# Designing a minibinder for a CENP-V/GFA domain-containing protein

The target is a CENP-V/GFA domain-containing protein from Pseudomonadota.

Target sequence: MTVITCNCGETEAHFSSTKPLFRLICCCNDCNTILHWAAWKQNRPFYPAFQGIDKIYMENSLKIVKGEQNLRWIKITEDSVCLRGLAVCCYSSLFVENLSILGPNIACIDVDFCQVNGAEPCEITAQIFEKDVPSNREAAICQSFEGPRFMEGPEESQIWPSVIPTIIEAQSKEINTPEGFVSLRNIIEKSVNAYGWINLEGYNDNGALPIVLAEREAQQ

Starting binder sequence: MTRREFANQIIDHMVEIAVKDGNIEARADLYINIMKRFLGAYFDDEFSEEIKQEFLDLLRERLKEVA

Predicted complex (target, then binder):
Amino acid sequence: MTVITCNCGETEAHFSSTKPLFRLICCCNDCNTILHWAAWKQNRPFYPAFQGIDKIYMENSLKIVKGEQNLRWIKITEDSVCLRGLAVCCYSSLFVENLSILGPNIACIDVDFCQVNGAEPCEITAQIFEKDVPSNREAAICQSFEGPRFMEGPEESQIWPSVIPTIIEAQSKEINTPEGFVSLRNIIEKSVNAYGWINLEGYNDNGALPIVLAEREAQQ
Amino acid sequence: MTRREFANQIIDHMVEIAVKDGNIEARADLYINIMKRFLGAYFDDEFSEEIKQEFLDLLRERLKEVA
Repeated sequence: MTVITCNCGETEAHFSSTKPLFRLICCCNDCNTILHWAAWKQNRPFYPAFQGIDKIYMENSLKIVKGEQNLRWIKITEDSVCLRGLAVCCYSSLFVENLSILGPNIACIDVDFCQVNGAEPCEITAQIFEKDVPSNREAAICQSFEGPRFMEGPEESQIWPSVIPTIIEAQSKEINTPEGFVSLRNIIEKSVNAYGWINLEGYNDNGALPIVLAEREAQQ
Repeated sequence: MTRREFANQIIDHMVEIAVKDGNIEARADLYINIMKRFLGAYFDDEFSEEIKQEFLDLLRERLKEVA
């Protein structure tokens, strides 16, 4: 099993698989906005600079073994189809569900923002959405990355044909869900019914998001 | 690579996987729904709904040919 633990240890999930489907670094604004928001909620005086976000993708079969009451789900905007799960005991970012891009059979884990144990090694296939990287971070993120790099998502890359077949294969088969394991969708529905959504569309300028946006504009 | 060439590569991969999986007639709607997600996720800004339907029709025709 792959074990996902929040940084404070109070929230823990088990994925039924040990084998990641693929691994990407995502440089998009949305991933970085959540990073800064979570740091702001933790009262950290210094936020990480803009960074590429390391993500592993797993067969969507898991269970919450501890701290399910700590899970909250975030939309960046009210209409977002990309849903992000975090543990509010310590504001660790754990999960991403994206039914549009990934479909229902793939779950994403934010490996730098939680503790991941028991996953098999997986090479990074590509770094994507480099168009969002501010100029003062370009050398650290874009020019230093040795693998395939892309300004946009999948449309401009030879690497996306190899990732897309993996996504198609995952969508084309029944997930093996052992007894007691469920999809992220089931976990999201339970959490949202109990606690509602965190919606960042109305997130205002008590610190993090306006600072991130101003830094990007100053660097253009 | 043009955007149409990329969309055709996705269809080629889907057909290859469909042949490998078998039961193509019974599973055709599954592959069509997967392609709808890709067209919406990767081509929404660039393809009109008419062009998107062109690729869905192409995928369905390709699946019939190998069924």

Every structure and every effect on binding described here is predicted by computation, not measured.

## Helix 1 and the target's helical face

Q: The starting binder has no reliably predicted position on the target, so its I17, in helix 1, has no contacts to assign. What does I to Q at position 17 do?

A: The variant ranks far higher and becomes the best design so far. Q17 lies against target I168 and E169. Glutamine probably suits this mixed surface because its carbon stem can meet the isoleucine while its neutral amide tolerates water and the nearby acid.

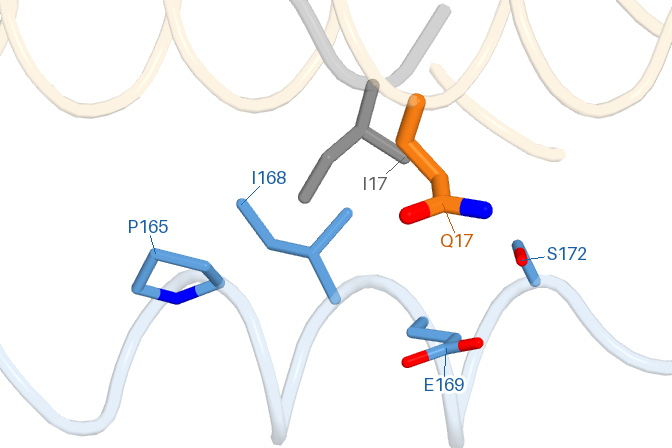
I to Q at position 17, with the old side chain in gray, the new one in orange, and target P165, I168, E169 and S172 in blue. Throughout, dashed lines are the polar contacts of just the one model drawn; the text goes by what most predictions agree on, which may be fewer bonds.

Q: With Q17 resting on target I168 and E169, how does Q to K at position 17 compare?

A: It ranks far lower, and Q17 stays. The binder no longer has a dependable placement. Lysine might be expected to pair with target E169, but a nearby opposite charge does not guarantee a salt bridge, and this site seems to prefer a neutral polar group.

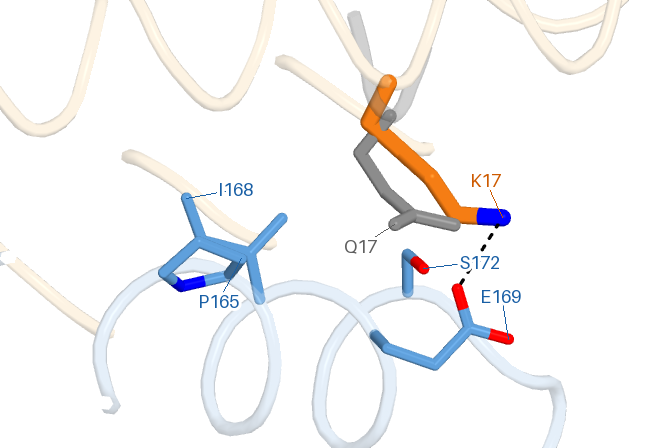
Q to K at position 17, beside target P165, I168, E169 and S172.

Q: A turn further along, binder D21 hydrogen-bonds to target S172. What follows from D to S at position 21?

A: The ranking falls steeply, and the modelled complex becomes uncertain. Serine can also form hydrogen bonds, but it may lack the reach or the charge that this one needs.

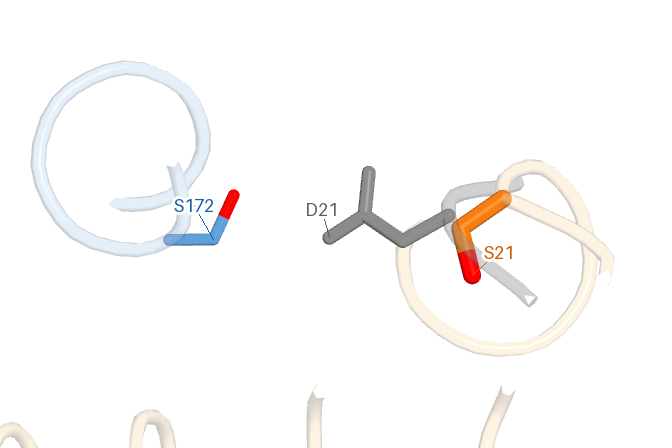
D to S at position 21, overlaid on the earlier design's pose, with target S172.

Q: Near the start of helix 1, F6 leans on target W160. Where does F to E at position 6 rank?

A: Far lower, with no convincing fit to the target. Glutamate removes an aromatic contact and puts a charge beside a largely nonpolar side chain, where shedding its water is probably costly.

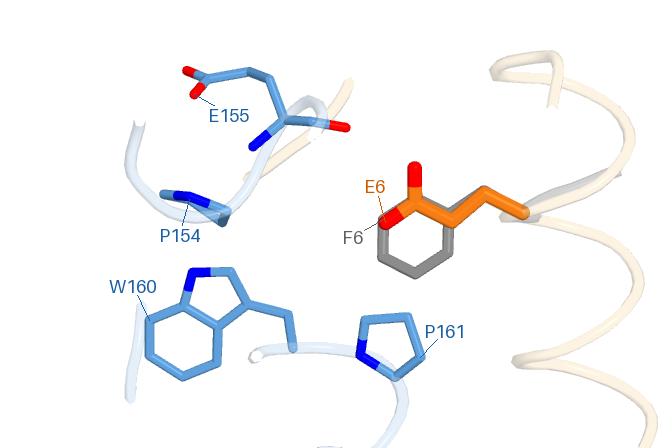
F to E at position 6, overlaid on the earlier design's pose, near target P154, E155, W160 and P161.

## The contact face of helix 2

Q: Binder F38 sits against target I164, I167 and I168. What is the effect of F to Y at position 38?

A: This variant ranks far below the best design so far and cannot be placed reliably. Tyrosine adds only a hydroxyl, but among isoleucines that group would likely find little room and no hydrogen-bond partner.

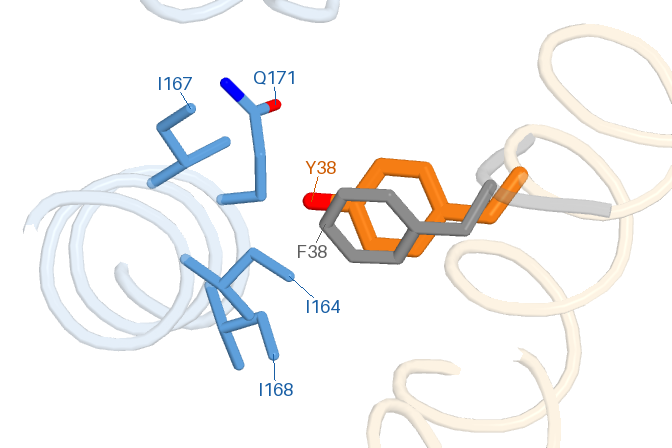
F to Y at position 38, among target I164, I167, I168 and Q171.

Q: Binder L30 touches target S172. How does L to K at position 30 fare?

A: It ranks lower, so L30 is kept. K30 still touches target S172 and forms a hydrogen bond to its backbone, but binder R27 loses its own bond to that backbone. The lysine may be displacing a more useful interaction, so a new bond need not be a net gain.

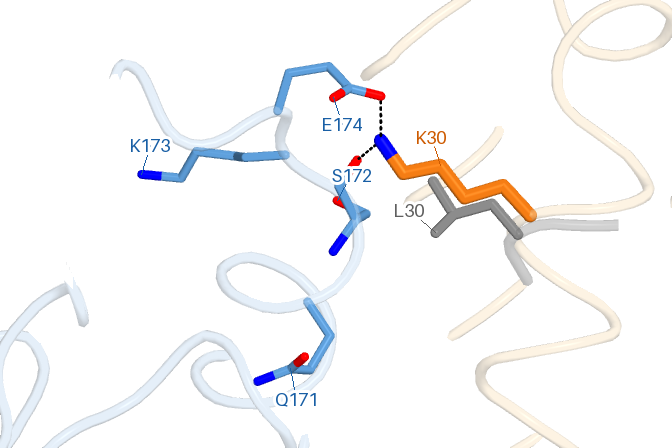
L to K at position 30, with target Q171, S172, K173 and E174.

Q: Binder I34 covers target Q171 and S172, both polar. What happens with I to N at position 34?

A: The design moves down the ranking. N34 keeps the contact with target Q171 but loses S172. Even polar residues offer surface to pack against, and isoleucine's nonpolar bulk seems to fill this space better.

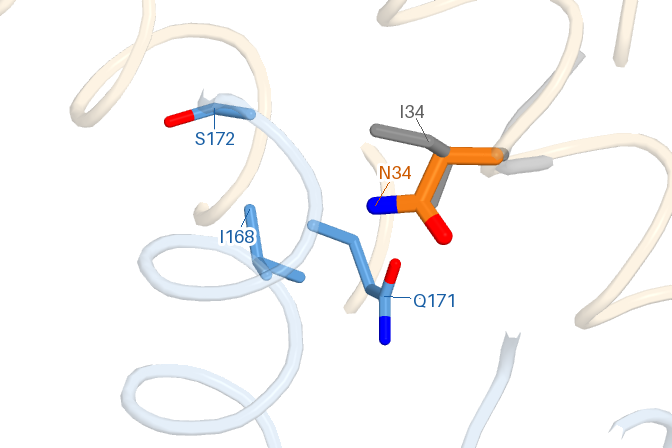
I to N at position 34, facing target I168, Q171 and S172.

Q: Binder Y42 contacts target I101 and I164 and hydrogen-bonds to the backbone of I101. What comes of Y to R at position 42?

A: The result ranks far lower, and the binder's position is in doubt. Arginine can donate hydrogen bonds too, but its charged tip is probably a poor match for these isoleucines.

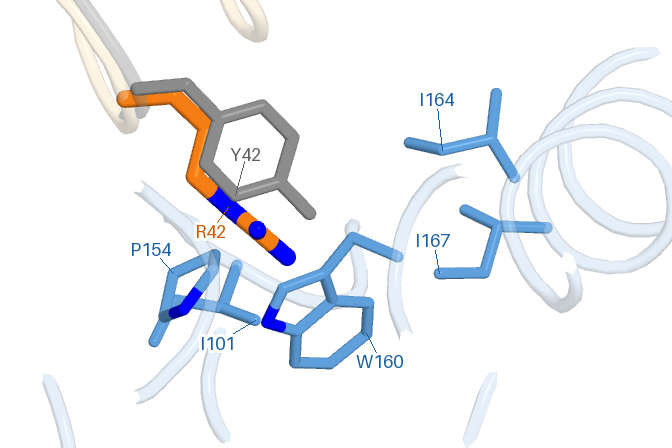
Y to R at position 42, overlaid on the earlier design's pose, near target I101, W160 and I164.

Q: Back at binder F38, whose ring meets target I164, I167 and I168, what does F to L at position 38 change?

A: The ranking is about the same, and F38 stays. L38 reaches only target I168, while binder A41 shifts its contact from target S100 to I101. Taken with the tyrosine variant, this suggests that being nonpolar matters more here than being aromatic.

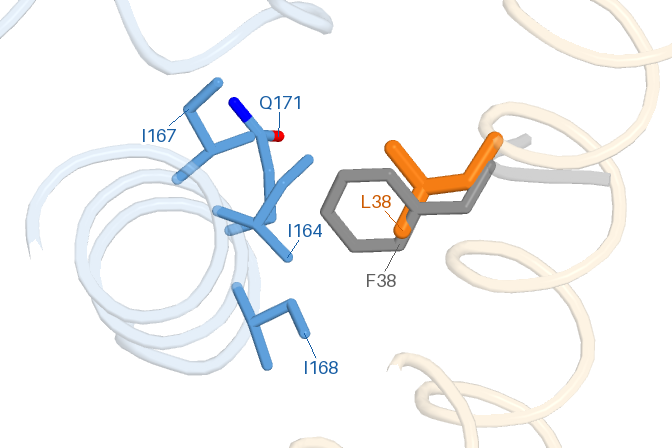
F to L at position 38, among target I164, I167, I168 and Q171.

Q: Binder L30 still rests on target S172. How does L to F at position 30 turn out?

A: It ranks much lower, and no trustworthy arrangement of the complex emerges. The rigid ring may be too broad for a space that holds leucine and, less well, flexible lysine.

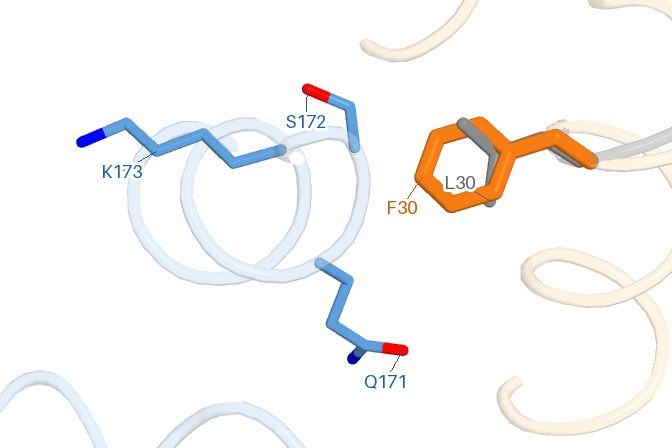
L to F at position 30, overlaid on the earlier design's pose, with target Q171, S172 and K173.

Q: What about I to A at position 34, where the binder's isoleucine lies across target Q171 and S172?

A: The variant drops far down the ranking and has no settled placement. Alanine is nonpolar yet fares worse than asparagine, which suggests that the position depends on side-chain volume.

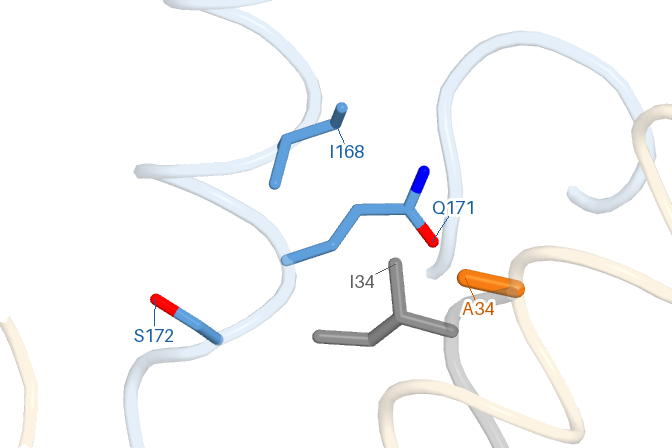
I to A at position 34, facing target I168, Q171 and S172.

## Arginines and the target backbone

Q: In helix 1, binder R3 hydrogen-bonds to the backbone of target E155, in a loop. Where does R to K at position 3 leave the design?

A: Its rank is essentially unchanged, and R3 is retained. K3 only grazes target E155 and E156, while binder A41 gains a contact with target I101. The arginine's hydrogen bond appears to contribute little.

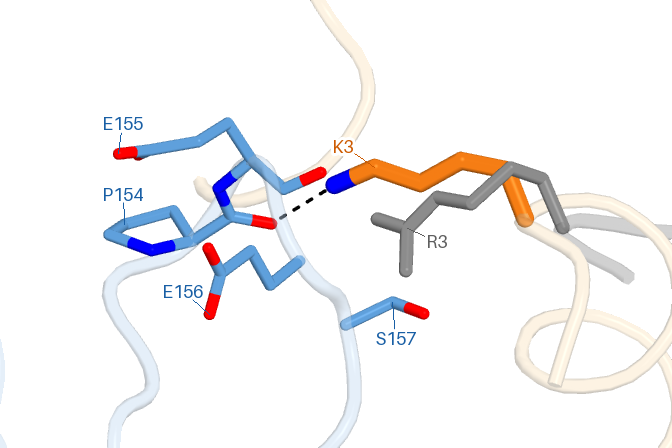
R to K at position 3, near target P154, E155, E156 and S157.

Q: In helix 2, binder R27 hydrogen-bonds to the backbone of target S172. What does R to S at position 27 bring?

A: A far lower rank. S27 makes no consistent contact with the target. Further along the helix, binder R37 loses target P104 and binder A41 loses target S100. Serine is presumably too short to make the bond, which may help seat the whole helix.

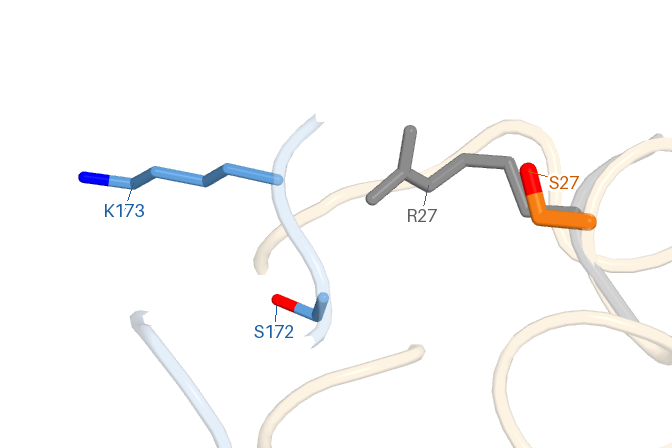
R to S at position 27, with target S172 and K173.

## The target's nonpolar patch

Q: In helix 1, binder I10 only brushes target I164 and I168. How does I to M at position 10 rank?

A: Lower than the best design so far. M10 packs against target I164, and binder F6, R37 and A41 gain contacts with target P154, S100 and I101, respectively, while R37 loses target P104. These changes do not readily explain the drop.

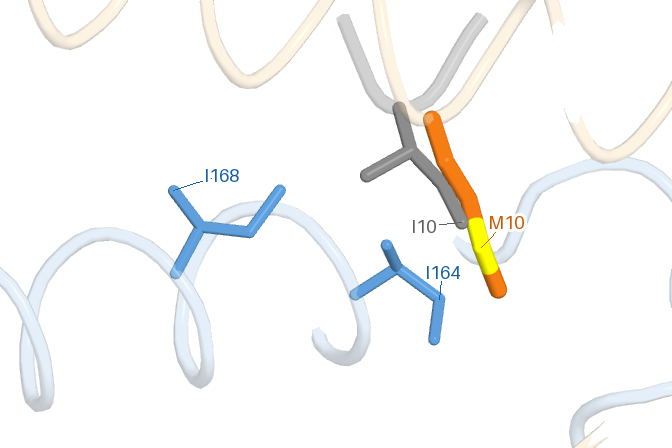
I to M at position 10, beside target I164 and I168.

Q: Binder Y42 lies against target I101 and I164, with a hydrogen bond to the I101 backbone. What is the result of Y to L at position 42?

A: The variant ranks higher and is now the best design so far, carrying L42 along with Q17. L42 meets target I101, P154 and W160, and binder F38 and A41 both gain contact with target I101. The tyrosine's hydrogen bond is gone, as is the one from binder R3 to target E155. A smaller, uncharged side chain probably lets helix 2 settle against the nonpolar surface, outweighing those losses.

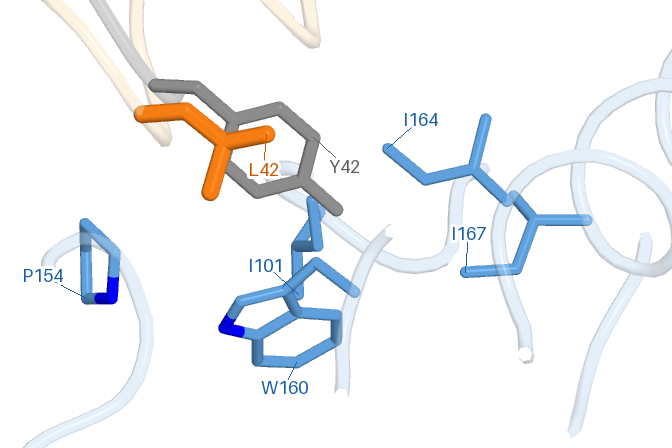
Y to L at position 42, among target I101, P154, W160, I164 and I167.

Q: In helix 1 of this design, M14 presses on target I168. What does M to I at position 14 do?

A: It lifts the ranking, and I14 joins Q17 and L42 in the best design so far. I14 touches the same target residue, I168. Binder F6 and L42 gain contact with target E155, and L42 loses target P154. The contacts give no clear cause, though isoleucine is less flexible than methionine and may give up less freedom when it packs.

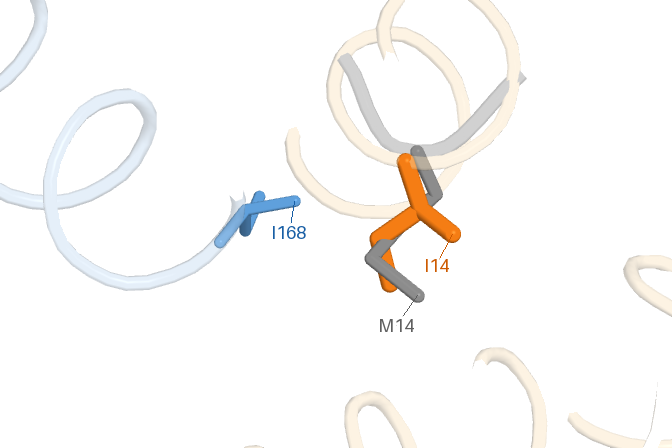
M to I at position 14, against target I168.

## Around target S172

Q: In helix 2, binder Y31 makes only glancing contact with target S172. What follows from Y to R at position 31?

A: The mutation sends the design far lower, leaving no reliable model of the complex. So light a contact does not explain this. The tyrosine may support the binder's own fold, or a positive charge may disturb binder R27, one turn away.

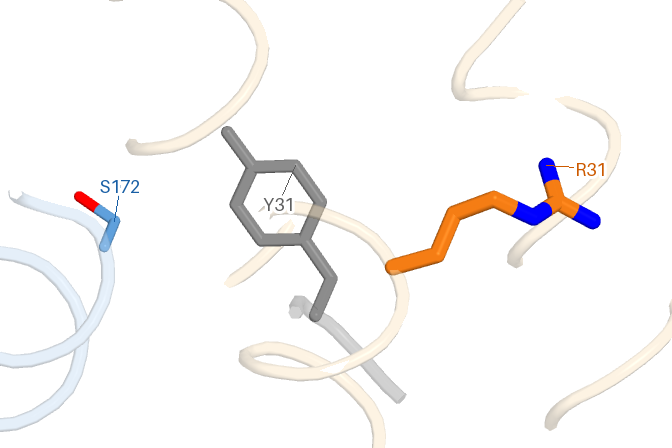
Y to R at position 31, overlaid on the earlier design's pose, with target S172.

Q: Binder R27 still hydrogen-bonds to the backbone of target S172. How does R to T at position 27 compare?

A: It ranks far lower, and R27 stays. T27 has no lasting contact with the target. As with serine, a short hydroxyl side chain seems unable to span the distance that arginine does.

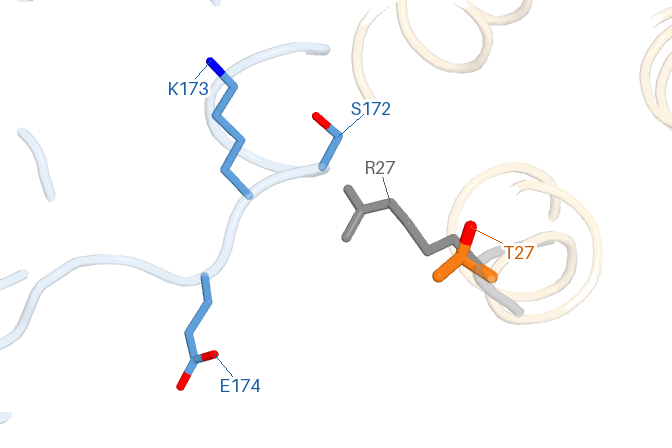
R to T at position 27, with target S172, K173 and E174.

## The whole interface

The best design overall ranks far higher than the start and has a confidently predicted interface. It carries three mutations: M to I at position 14, I to Q at position 17, and Y to L at position 42.

Final binder sequence: MTRREFANQIIDHIVEQAVKDGNIEARADLYINIMKRFLGALFDDEFSEEIKQEFLDLLRERLKEVA

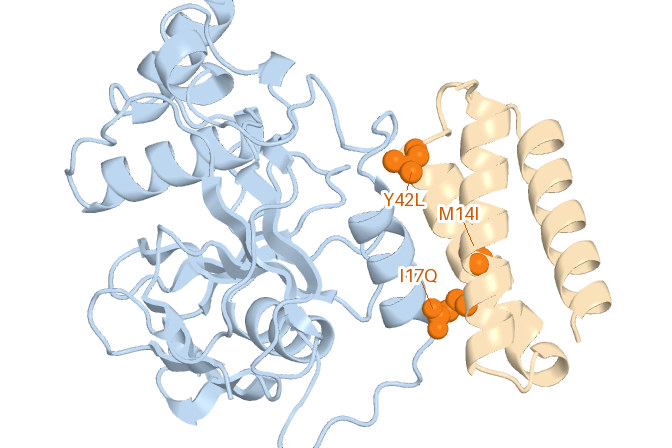
The final complex, with the target in pale blue, the binder in pale orange, and the side chains that differ from the start as orange spheres.

The predictions favor nonpolar side chains over target I101, W160, I164, I167 and I168. The binder supplies them through F6, I10 and I14 in helix 1 and F38 and L42 in helix 2. Isoleucine is preferred to methionine at 10 and 14, and leucine serves about as well as phenylalanine at 38. Binder H13, R37 and A41 also touch the target, but no variant tests them.

Around target E169, Q171 and S172, the predictions favor a neutral amide at binder position 17, hydrogen bonds from D21 and R27, and medium-sized aliphatic side chains at 30 and 34. Binder Y31 is worth keeping despite its slight contact, whereas position 3 accepts either arginine or lysine.

The changes to avoid, by these predictions, are charged side chains such as glutamate at 6, lysine at 17 or 30, and arginine at 31 or 42. Also disfavored are isoleucine at 17, a hydroxyl on the ring at 38, an aromatic ring at 30, and smaller side chains at 21, 27 or 34.